# Side-chain changes in a minibinder for glycine–tRNA ligase subunit beta

The target comes from the beta subunit of Pseudomonadota glycine–tRNA ligase, the enzyme that attaches glycine to its tRNA. Its site comprises a strand edge, an adjacent helix and flanking loops.

Target sequence: MSQLLIEIFSEEIPARMQQGGARDLERIASDAFKKAGLTWDSLTTYGGPRRLTLVVEGLPTATPDLNEELKGPKTSAPAQALEGFLRKTGLTQDQLVERDGIYYAQVS

Starting binder, 69 residues: DNNYYELPFEFRHGKKFNVRVKFISDDPKNISEKRRKKFKKELVAITKDILSELEKYFDKEYEEYRRRQ

The predicted pose of the binder on its target:
């Protein structure tokens, strides 16, 4: 089990925005963790005059043991490069993740 | 239980914000250094996405706050 703490230091957060910011941070963080496929036990935010805080409890200690991320070819690379990468990883193209113009594979 | 990772993070679009990120794990010896570094990268990416969306919230709210002054 793991805990993530994000402290966001700012100057002069108006009082209304302290609670509103904390509530929006909670919503945004929940959406972001869901998009990443991560589960959690609790997600709590705090708002103060110079700080917003996010505490997430019950995160995994690492990415799932079933996967390691391998850097693949650029999305602009020739088809042969992609085909070689797919053969090496044993995956299909729809199982790859595209990030920053590069294919990535999660392998176990 | 004091095993933790401190994630270095600089917020590019939030000059108003200085961000500290800490990840605390109950049992780091069950996790290879390679896997910890991989997860740390993912947490940084998630943190950047969160901060980008939060900046939009504050930009909008500061405009309204100034208008009310």
């Amino acid at each position: 089990m793991s805990q993530l703490l994000i402290e966001i230091f700012s100057e002069e957060i108006p009082a209304r925005m302290q609670q509103g910011g904390a509530r929006d941070l909670e919503r945004i963080a929940s959406d972001a963790f869901k998009k990443a496929g991560l589960t959690w036990d609790s997600l709590t935010t705090y708002g103060g005059p110079r700080r917003l805080t996010l505490v997430v409890e019950g995160l995994p200690t690492a990415t799932p043991d079933l996967n390691e991320e391998l850097k693949g070819p650029k999305t602009s690379a020739p088809a042969q490069a992609l085909e070689g990468f797919l053969r090496k990883t044993g995956l299909t193209q729809d199982q790859l993740v595209e990030r920053d113009g590069i294919y990535y594979a999660q392998v176990s | 239980d004091n095993n933790y990772y401190e994630l270095p993070f600089e917020f590019r679009h939030g000059k108003k914000f200085n961000v500290r990120v800490k990840f605390i794990s109950d049992d780091p010896k069950n996790i290879s250094e390679k896997r910890r570094k991989k997860f740390k990268k993912e947490l940084v990416a998630i943190t950047k996405d969160i901060l980008s969306e939060l900046e939009k919230y504050f930009d909008k709210e500061y405009e309204e706050y100034r208008r009310r002054q």

Binder strand 2 pairs with target M1–F9 through backbone hydrogen bonds, while the binder helix lies along target R16–A36. All structures and effects are computational, so each ranking reflects a prediction rather than an experiment. Each variant is compared with the working design, the best so far.

## D26K + R36I

Binder D26 pairs with the backbone of target M1; helical R36 has no stable partner. The variant ranks better and becomes the working design. K26 keeps the pairing and I36 remains unengaged, while binder Y5, F23 and L54 gain target T61, L59 and I8, respectively. Other contacts lapse, and the benefit may be indirect.

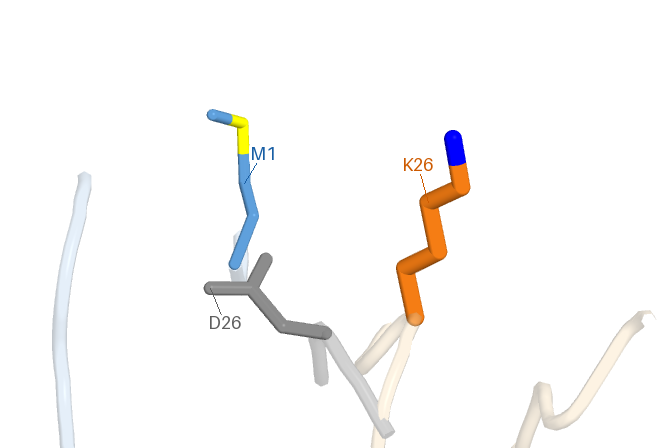
D26K beside target M1, with the old binder overlaid on the new pose: old side chain gray, new orange, target blue. The close-ups each come from a single predicted structure, whose polar contacts are dashed; the text goes by what most predictions agree on, which may be fewer bonds.

## I24K + L54I + Y57H

Binder I24 pairs with target Q3, L54 nestles among target I8, L25, I28 and L52, and Y57 hydrogen-bonds to the target's G20 and G21 backbone. This combination ranks worse. K24 stays paired, but I54 loses target I8 and L52, and H57 leaves the glycines, bonding to target D24. A poorer fit between the helices is plausible.

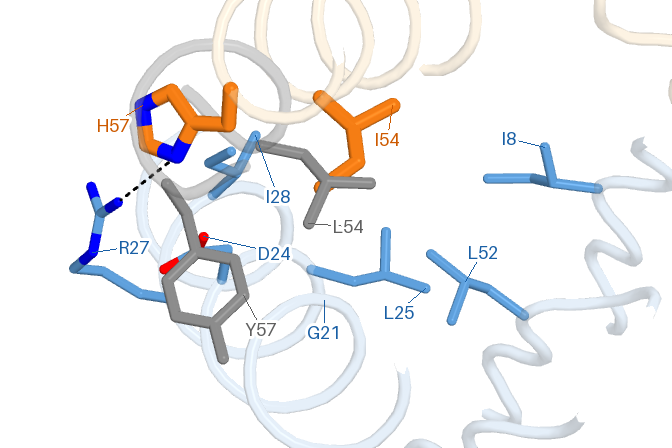
L54I and Y57H near target G21, D24, L25 and I28.

## L54Y + Y65Q + R68Y

Binder L54 occupies that hydrophobic patch, while Y65 and R68 lie near target R16. The result ranks worse. Y54 trades target I8 for G21, Q65 meets target P14, and Y68 disengages. Tyrosine may suit the patch poorly, outweighing any relief of repulsion between the arginines.

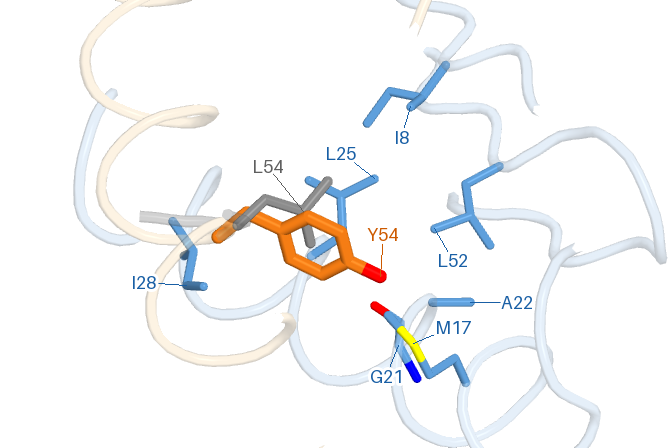
L54Y among target G21, L25, I28 and L52.

## R20W + R35H + E61L

Binder R20 and R35 form salt bridges with target E7 and E68, and binder E61 touches target M17. Replacing them ranks worse. W20 retains backbone pairing and L61 keeps its contact, but both bridges disappear, a likely cost.

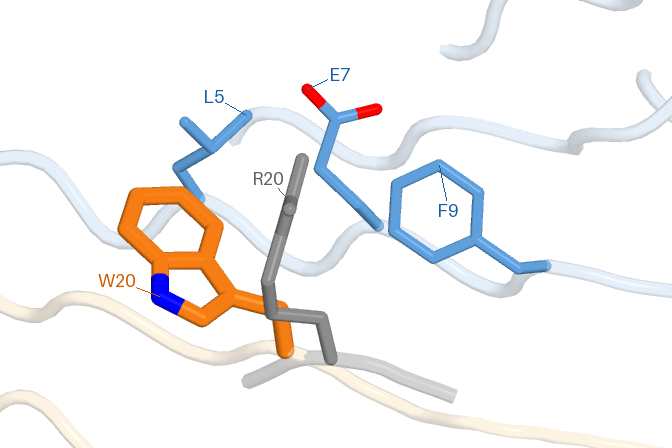
R20W beside target L5, E7 and F9.

## R35F + F39Y

Binder R35 bonds to target T63 and E68, and F39 rests against target loop residues T61 and A62. The pair ranks worse. F35 reaches target T61, while Y39 shifts to target L38. Lost polar bonds or the displaced ring could be responsible.

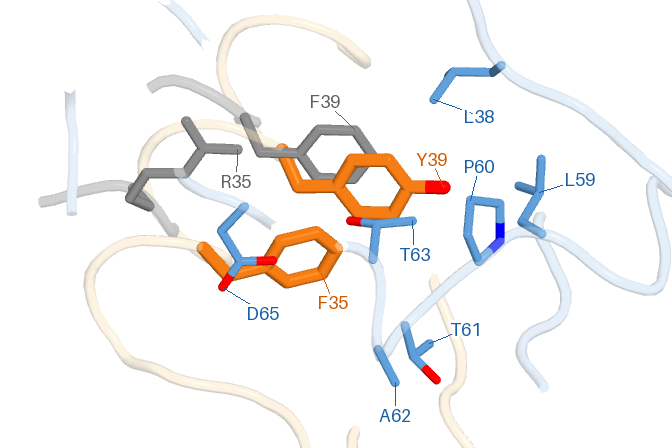
R35F and F39Y near target L38, T61 and T63.

## K38M + E42D

In the binder helix, K38 lacks a lasting contact and E42 hydrogen-bonds to target T63. The ranking is essentially unchanged, and neither change is kept. Neither new residue engages the target, suggesting that this hydrogen bond is dispensable.

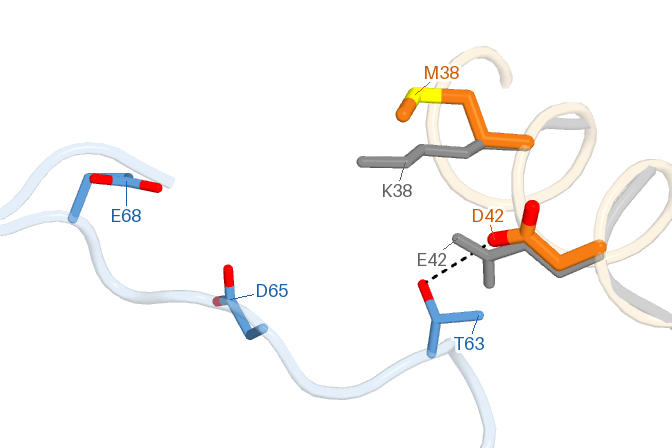
E42D and K38M near target T63, D65 and E68.

## V19K + I24T

Binder V19 grazes target I6 and E7, and I24 pairs with target Q3. This variant ranks worse. T24 preserves the pairing, while K19 meets target I8, perhaps unfavorably placing charge beside a hydrophobic surface.

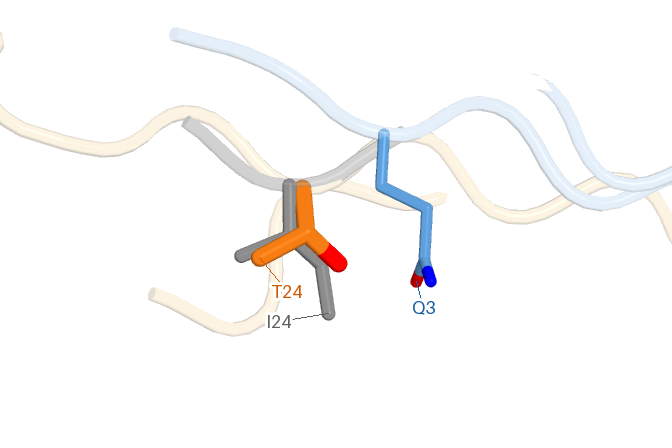
I24T opposite target Q3.

## F17V + P28A + F39V

Binder F17 covers target I8 and S10, loop residue P28 brushes target T61, and F39 contacts target T61 and A62. Together the changes rank worse. A28 disengages and both valines make only glancing contact, probably lacking the reach of the rings.

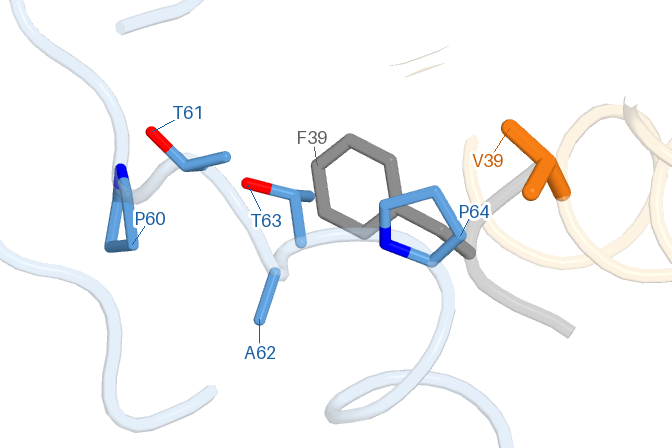
F39V beside the target loop P60–P64.

## K38Y + L54V

Binder K38 has no regular partner, whereas L54 fills the patch around target L25. The design ranks worse. Y38 remains free and V54 only skims the patch, so the shorter side chain is the likelier cause.

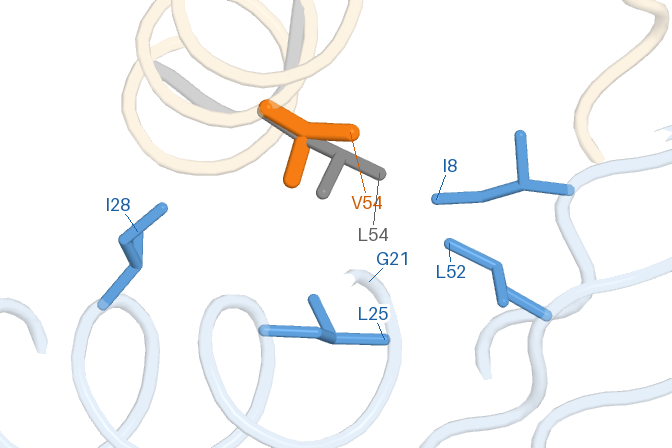
L54V facing target I8, L25, I28 and L52.

## V19G + S25A + L51Q

Binder V19 and S25 lightly touch the target strand, and helical L51 leans on target I8. These changes rank worse. G19 and A25 remain marginal, while Q51 loses its contact. Polarity at 51 may hurt, and glycine may loosen the binder strand.

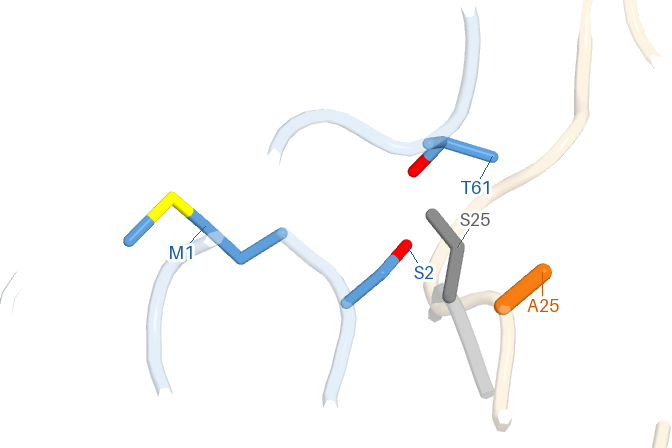
S25A near target M1, S2 and T61.

## Y5S + F23K + F39S

Y5, on binder strand 1, bonds to target T61; F23 contacts target S2, L4 and L59; and F39 adjoins target T61 and A62. Removing these rings ranks worse. S5 detaches and K23 retains only faint contact. New hydrogen bonds from S39 to target T63 apparently cannot replace aromatic packing.

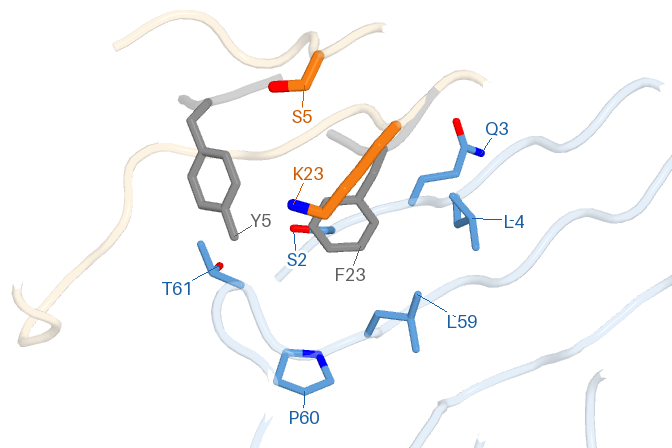
F23K and Y5S near target L4, L59 and T61.

## I24V + L51M + E53K

Binder I24, L51 and E53 contact target Q3, I8 and I28, respectively. The variant ranks better, and all three changes enter the working design. Each keeps its partner, and binder F58 gains target G21, although K53 approaches the like-charged target K35. Flexible methionine may help the helix settle, but the contacts give no clear explanation.

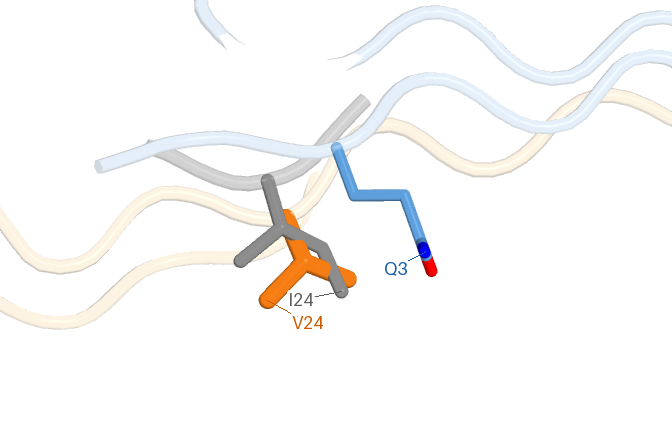
I24V opposite target Q3.

## N18R + K22Y

Binder N18 and K22 pair with target F9 and L5. The variant ranks about level and is not retained. Backbone pairing persists and R18 adds packing against target F9, suggesting that these positions tolerate different side chains.

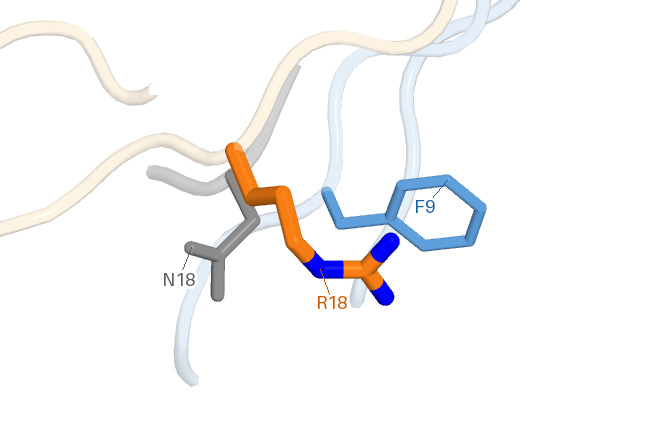
N18R beside target F9.

## K15A + K22Y + F39M

Binder loop residue K15 is unengaged, K22 pairs with target L5, and F39 now rests on target A62. This set ranks worse. A15 stays free, M39 spreads across target L38 and P60–T63, and Y22 bonds to target E7, which loses its salt bridge with binder R20. Since K22Y is tolerated alongside N18R, suspicion falls more on the other changes.

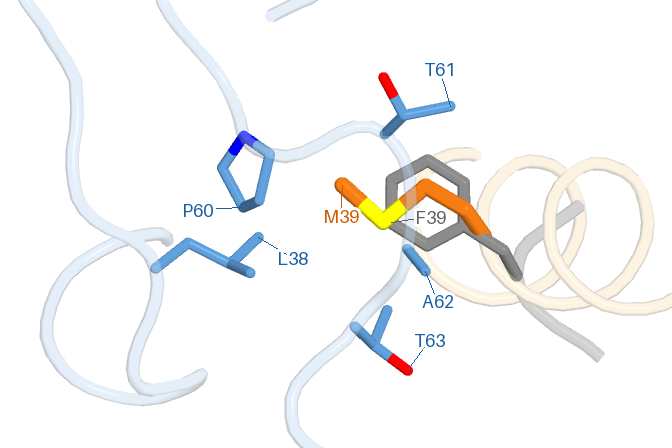
F39M against target L38 and P60–T63.

## F39M + E42F

Binder F39 touches target A62, while E42 now lacks a stable partner. The outcome is a worse ranking. M39 again spans the loop and F42 reaches target A36, L38 and T63, but binder L54 and F58 lose contacts. Gains at one end of the helix may unseat the other.

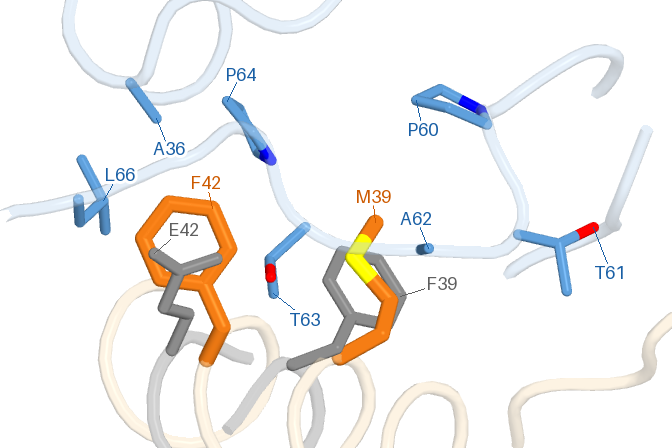
F39M and E42F near target A36 and P60–P64.

## F17S + S25G + R35N

Binder F17 lies against target I8 and S10, S25 skims the target's N terminus, and R35 now hydrogen-bonds to target S108. The variant ranks worse. All three replacements make only light contact, and binder K26 loses its pairing with target M1, suggesting weaker anchoring at both strand ends.

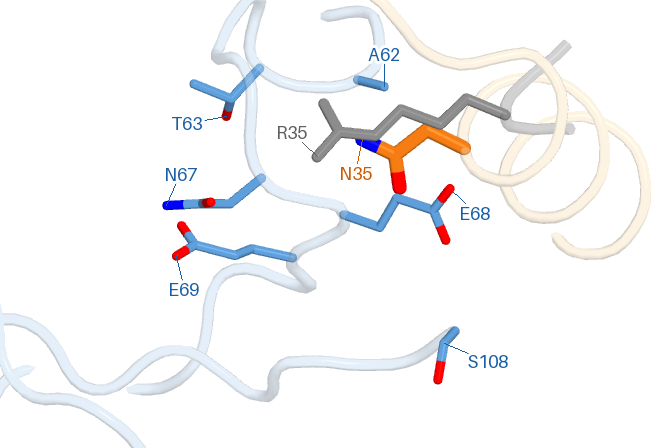
R35N near target A62, T63 and S108.

## V19Y + K38T + L43T

Binder V19, K38 and L43 only brush target I6–I8, S108 and L4, respectively. This design ranks far worse. Y19 presses on target I8 and the threonines remain peripheral, while binder F23, L54 and F58 lose hydrophobic contacts. Bulk at 19 or threonines in the helix may distort the binder, though no cause is isolated.

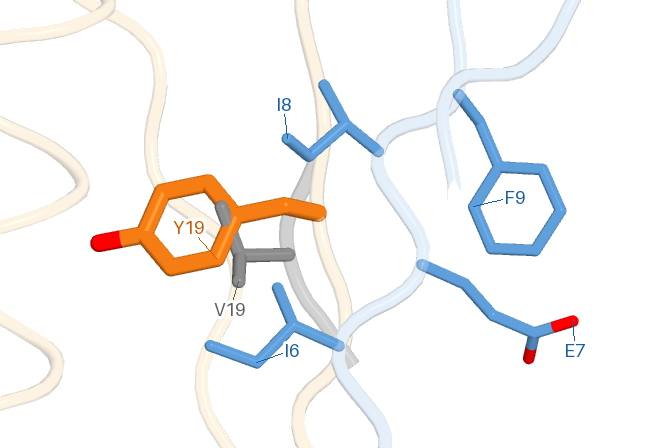
V19Y beside target I6–F9.

## The final design and what the target favors

The best design carries I24V + D26K + R36I + L51M + E53K. It ranks far better than the start, and its interface is predicted with confidence.

Final sequence: DNNYYELPFEFRHGKKFNVRVKFVSKDPKNISEKRIKKFKKELVAITKDIMSKLEKYFDKEYEEYRRRQ

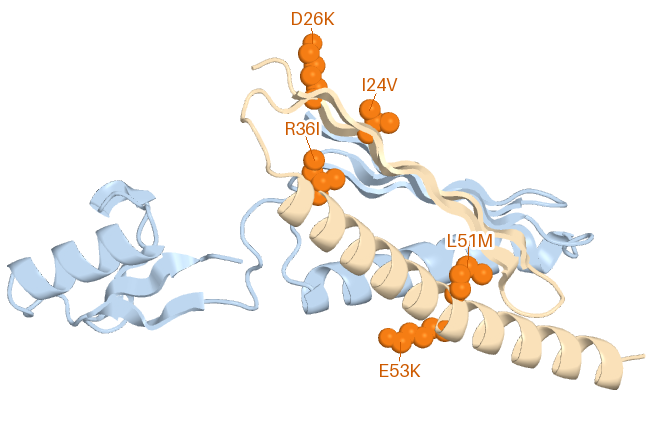
The final complex, with target pale blue, binder pale orange and changed side chains as orange spheres.

The predictions favor a strand whose backbone at binder positions 18, 20, 22, 24 and 26 pairs with the target edge, with phenylalanines at 17 and 23 and arginine at 20 facing target E7. Along the binder helix, they favor hydrophobic I46, I50, M51, L54 and F58, with Y57 against target G20 and G21. Binder Y5, R35 and F39 hold the target loops at one end; E61 and Y62 meet target R16 and M17 at the other.

Because changes come in groups, individual preferences remain inferences, and binder I46, I50, F58 and Y62 are never varied. Within those limits, the predictions favor leucine at 54, phenylalanine at 39, arginine at 35 and compact valine at 19. They disfavor stripping interface aromatics, making position 51 polar, and adding loop contacts at the expense of the helix's hydrophobic fit.